# Substitutions in a nanobody designed against TRAF3-interacting protein 1

The target is TRAF3-interacting protein 1 from Neoptera, possibly a single domain of it: MTDEVRPEVIKKTQDLLGKYFKKPPLTEKLLRKPPFRFLHDIITAIIKETGFLKGLFTDEELNSDNIKDKEGKLAFLTKLIDVVKLISGANLTVRASKIVSGQEPTKTNELLQAIGKALDKK

The starting nanobody, numbered sequentially rather than by an antibody scheme: QVQLQESGGGLVQAGGSLRLSCAASGSISSLNWLGWYRQAPGKQRELVAVIANGIPYYADSVKGRFTISRDNAKNTVYLQMDSLRPEDTAVYYCNAYRYSDPSRQYWGQGTQVTVSS

Every structure and effect on binding described here is a model's prediction, not a laboratory measurement.

1. What does W to Y at position 33, in the nanobody's CDR1, do? The model cannot place the starting design reliably on the target, so W33 has no known partners. The variant is predicted to be about as likely to bind, and its placement is also uncertain. The starting design remains the current lead.

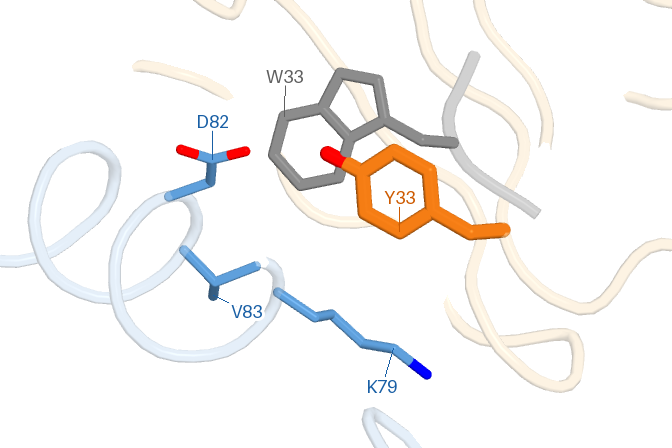
W to Y at position 33 near target K79, D82 and V83, with the old side chain gray, the new one orange and target residues blue. The close-ups each come from a single predicted structure, whose polar contacts are dashed; the text counts only contacts that most of the models share.

2. How about three CDR2 substitutions: N to Y at position 53, I to V at position 55 and Y to I at position 57? None of the old residues has dependable contacts. By the model, this variant is less likely to bind. It has no trustworthy placement to explain why.

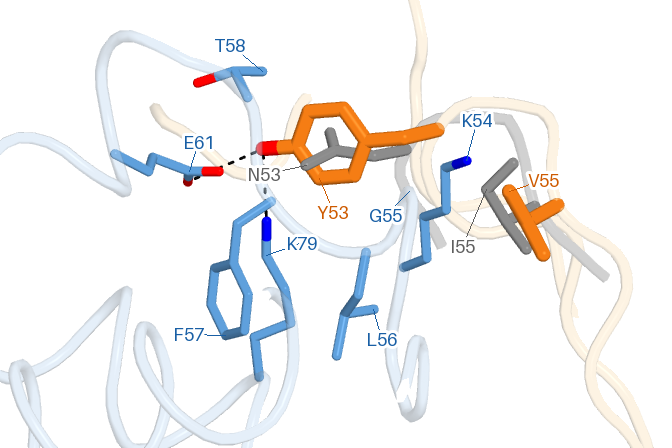
N to Y at position 53 and I to V at position 55, near target G55, L56 and T58.

3. What comes of V to W at position 50, also in CDR2? The valine's partners are unknown. Predicted binding becomes less likely, and with the docking still unsettled, the cause is unclear.

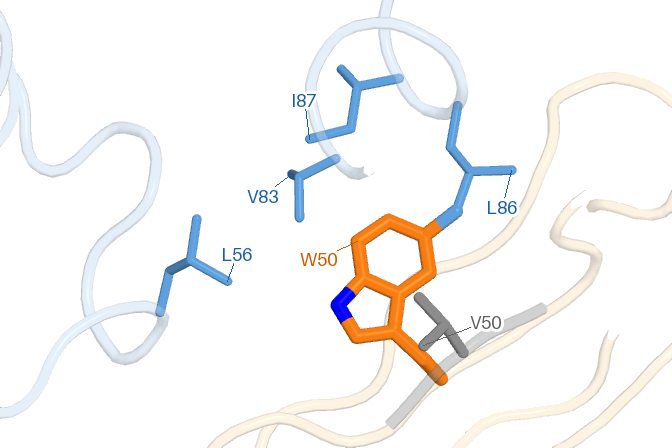
V to W at position 50, near target L56, V83, L86 and I87.

4. What if A to F at position 52 and Y to W at position 58, in CDR2, join S to W at position 100, in CDR3? No contacts can be assigned to the original residues. The model finds the variant less likely to bind. The added aromatic bulk brings no definite binding mode to interpret.

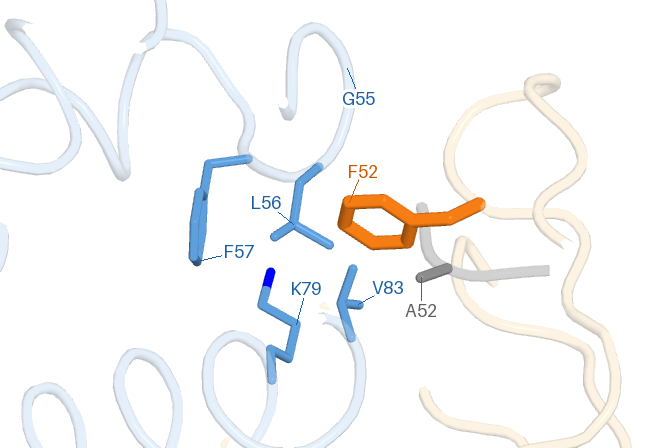
A to F at position 52, near target L56, K79 and V83.

5. How do W to Q at position 33 and Y to F at position 57 fare together? Neither old residue has established partners. This variant is far more likely to bind, by the model, and becomes the current lead. The nanobody's F57 rests against target L56 and V83, while Q33 makes no consistent contact. Removing tyrosine's hydroxyl plausibly suits this hydrophobic patch, but the two substitutions cannot be credited separately.

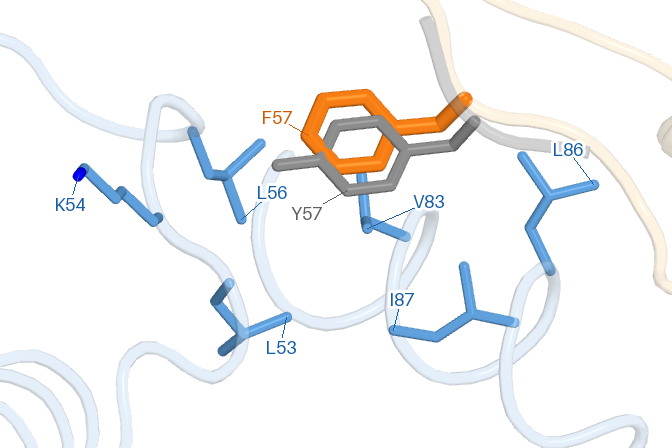
Y to F at position 57, near target L53, L56, V83 and I87.

6. What happens with I to T at position 55, where the isoleucine lies against target G55? The model rates binding more likely, making this the current lead. Threonine keeps the contact and adds a hydrogen bond to the backbone of G55. Glycine leaves its backbone accessible, which probably rewards a small polar partner.

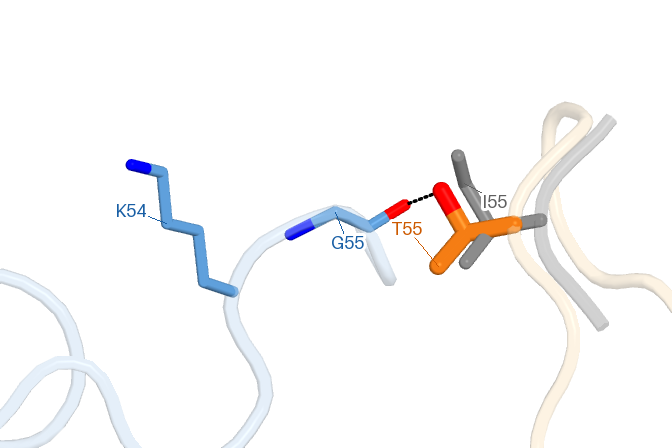
I to T at position 55, near target K54 and G55.

7. Does Y to Q at position 58 matter? The tyrosine only grazes target L86 and I87. The variant is far less likely to bind in the prediction. Glutamine grazes the same pair, so local contacts do not explain the drop. Elsewhere, nanobody Q33 gains a hydrogen bond to target D82, while nanobody Y99 and S100 lose their contacts with target T78 and E71, respectively, suggesting a wider shift.

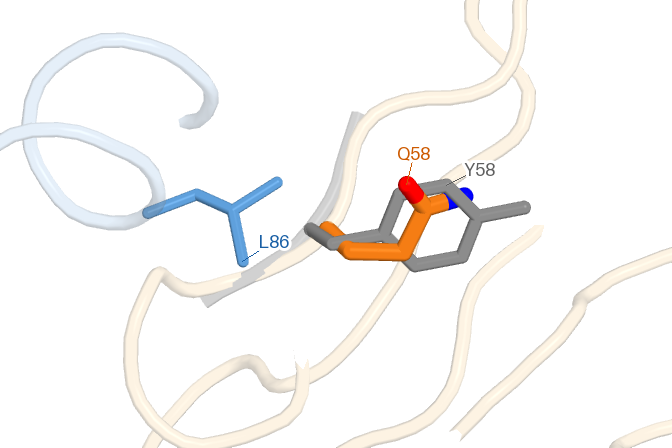
Y to Q at position 58, near target L86.

8. What follows from N to D at position 32, Q to W at position 33 and Y to R at position 97? In the current lead, N32 has no regular partner, Q33 brushes target D82, and Y97, in CDR3, hydrogen-bonds to D82. By the model, the combination is far more likely to bind, and all three carry forward. The restored W33 lies across target K79, D82 and V83, R97 forms a salt bridge with D82, and D32 stays unengaged. Nanobody N53, F57 and Y99 gain contacts with target L56, L53 and D82, respectively, though some other contacts go. Charge pairing and broader packing may both contribute.

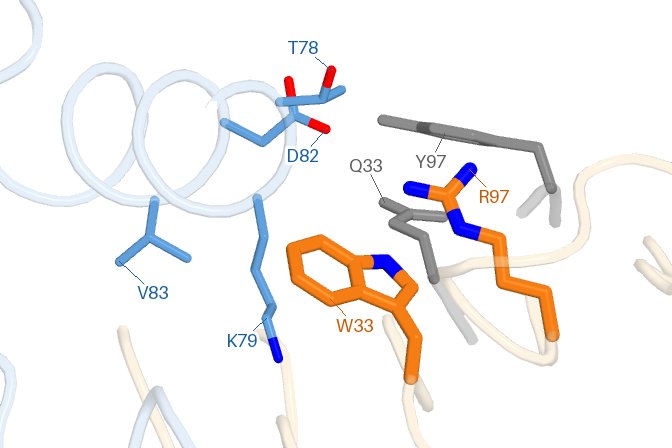
Q to W at position 33 and Y to R at position 97, near target T78, K79, D82 and V83.

9. What about N to Q at position 53? The asparagine hydrogen-bonds to the backbone of target L56. The predicted chance of binding is essentially unchanged, so the current lead stays. The longer glutamine trades that bond for contact with target T58, which suggests the bond is dispensable.

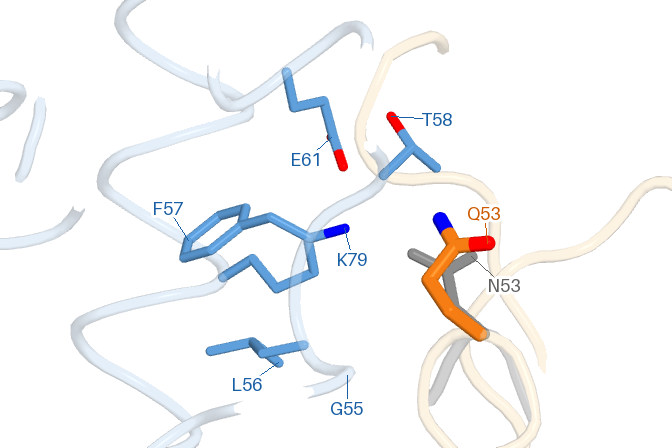
N to Q at position 53, near target L56 and T58.

10. Where do T to F at position 55, F to Y at position 57 and Y to R at position 99 take the design? Nanobody T55 touches target G55, and nanobody F57 nestles among target L53, L56, V83 and I87. In CDR3, Y99 leans on target T78 and K79 and hydrogen-bonds to D82 and the K79 backbone. Binding becomes far less likely, by the model. F55 still meets G55, Y57 bonds to the target backbone but leaves L53, and R99 finds no lasting partner. Those losses may outweigh gains such as a salt bridge from nanobody D32 to target K79, though no single substitution can be blamed.

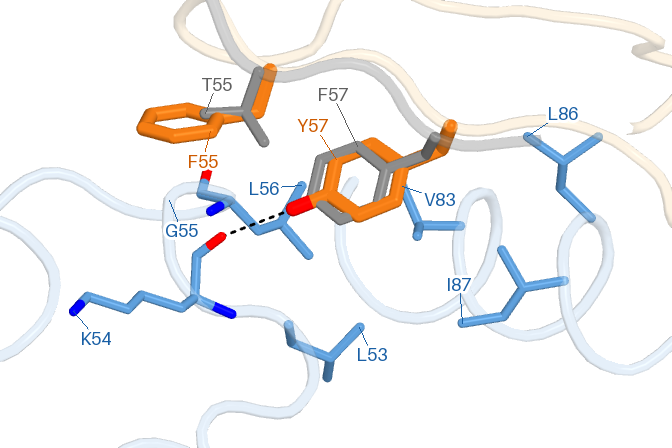
F to Y at position 57 and T to F at position 55, near target G55, L56, V83 and I87.

11. What does Y to L at position 99 do alone? The tyrosine engages target T78, K79 and D82. The model judges this variant less likely to bind. Leucine keeps only the packing against K79, and its side chain's inability to hydrogen-bond probably costs it in this polar patch.

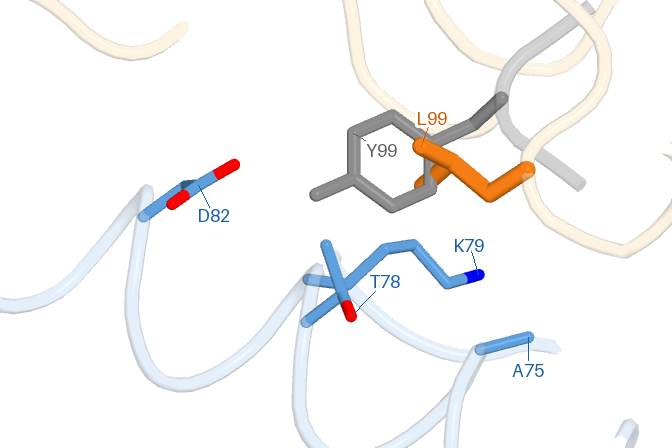
Y to L at position 99, near target T78, K79 and D82.

12. How does F to N at position 57 play out? The ring contacts target L53, L56, V83 and I87. The variant is predicted to be far less likely to bind. Asparagine reaches only L56, and nanobody T55 loses its packing with target G55. A small amide seems a poor match for these hydrophobic side chains.

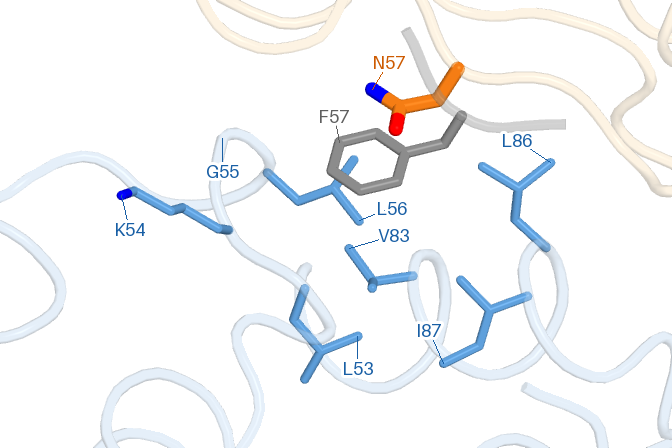
F to N at position 57, near target L53, L56, V83 and I87.

13. What of T to Y at position 55, F to M at position 57 and S to L at position 100? In the nanobody, T55 meets target G55, F57 covers the hydrophobic patch, and S100 has no stable partner. By the model, binding is far less likely. Y55 only skims G55 and M57 retains just L56, while L100 picks up target E60 and E61. Thinner coverage of the patch is a plausible cause, but the three effects are entangled.

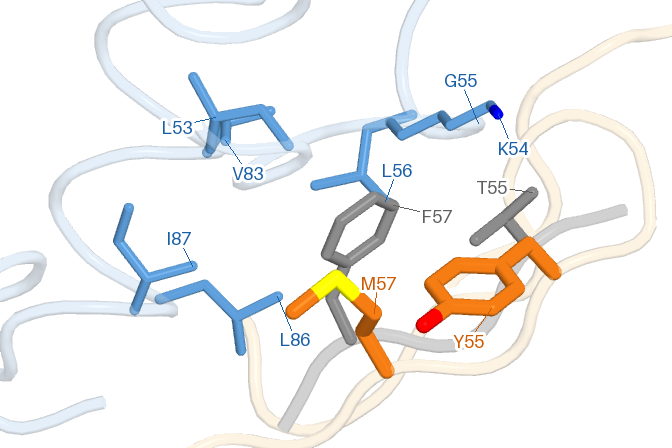
F to M at position 57 and T to Y at position 55, near target G55, L56 and V83.

14. What is the effect of R to Y at position 97, which restores the starting residue? The arginine pairs with target D82. This variant comes out far less likely to bind in the model. Tyrosine makes only glancing contact with target T78 and D82, and nanobody N53, F57 and Y99 each lose an interaction. This single substitution shows that the arginine matters here, probably because its salt bridge steadies the wider interface.

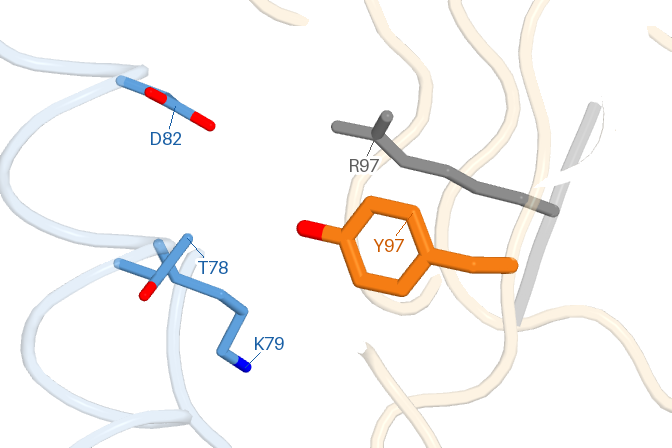
R to Y at position 97, near target T78, K79 and D82.

15. How does Y to S at position 99 compare? The tyrosine spans target T78, K79 and D82. The variant is more likely to bind, by the model, and takes over as the current lead. Serine touches and hydrogen-bonds to K79, nanobody P102 settles onto target A75 and T78, and nanobody N53 loses its bond to target L56. Unlike leucine, serine keeps a polar link, and its small size may let CDR3 move closer.

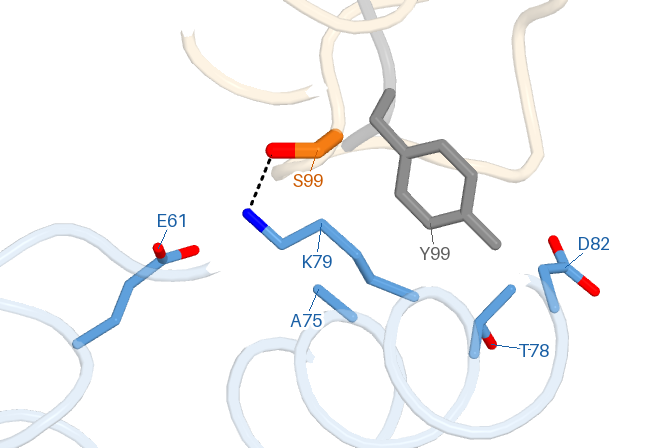
Y to S at position 99, near target A75, T78, K79 and D82.

16. What does F to H at position 57 bring? The phenylalanine sits among target L53, L56, V83 and I87. The model makes this variant far less likely to bind. Histidine merely brushes the patch and its surroundings, suggesting that a smaller, more polar ring cannot stand in for phenylalanine.

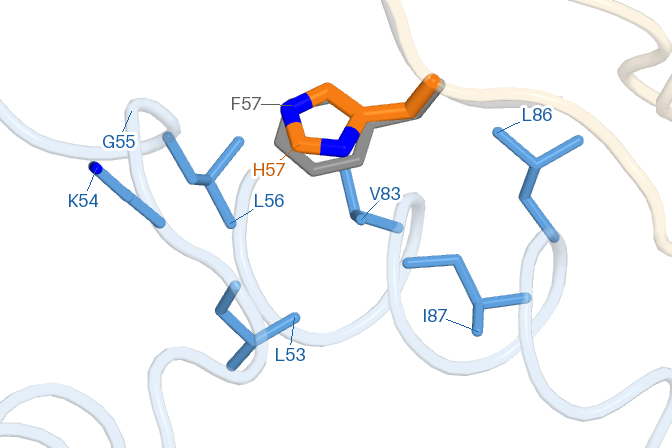
F to H at position 57, near target L53, L56, V83 and I87.

The best design overall is variant 15: QVQLQESGGGLVQAGGSLRLSCAASGSISSLDWLGWYRQAPGKQRELVAVIANGTPFYADSVKGRFTISRDNAKNTVYLQMDSLRPEDTAVYYCNARRSSDPSRQYWGQGTQVTVSS

It carries N to D at position 32, I to T at position 55, Y to F at position 57, Y to R at position 97 and Y to S at position 99. The model is confident of its interface and finds it far more likely to bind than the starting design.

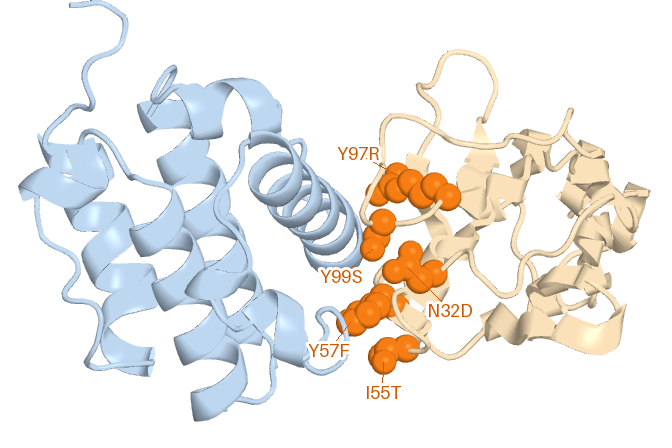
The final complex, with the target pale blue, the nanobody pale orange and side chains that differ from the start as orange spheres.

What does this target want from a binder? The predictions favor two anchors: phenylalanine at position 57, against target L53, L56, V83 and I87, and arginine at position 97, paired with target D82. They also favor small hydroxyl-bearing side chains at positions 55 and 99, which hydrogen-bond to the target's G55 backbone and K79, respectively.

The nanobody's W33 adds packing over target K79, D82 and V83, its framework L47 meets target L86, and its P102 meets target A75 and T78. Their individual worth in this interface is untested, as is that of nanobody D32.

The predictions argue against smaller polar residues at position 57, tyrosine at position 97 and leucine at position 99. They also favor keeping the nanobody's Y58, a reminder that a residue with little direct contact is not necessarily free to change.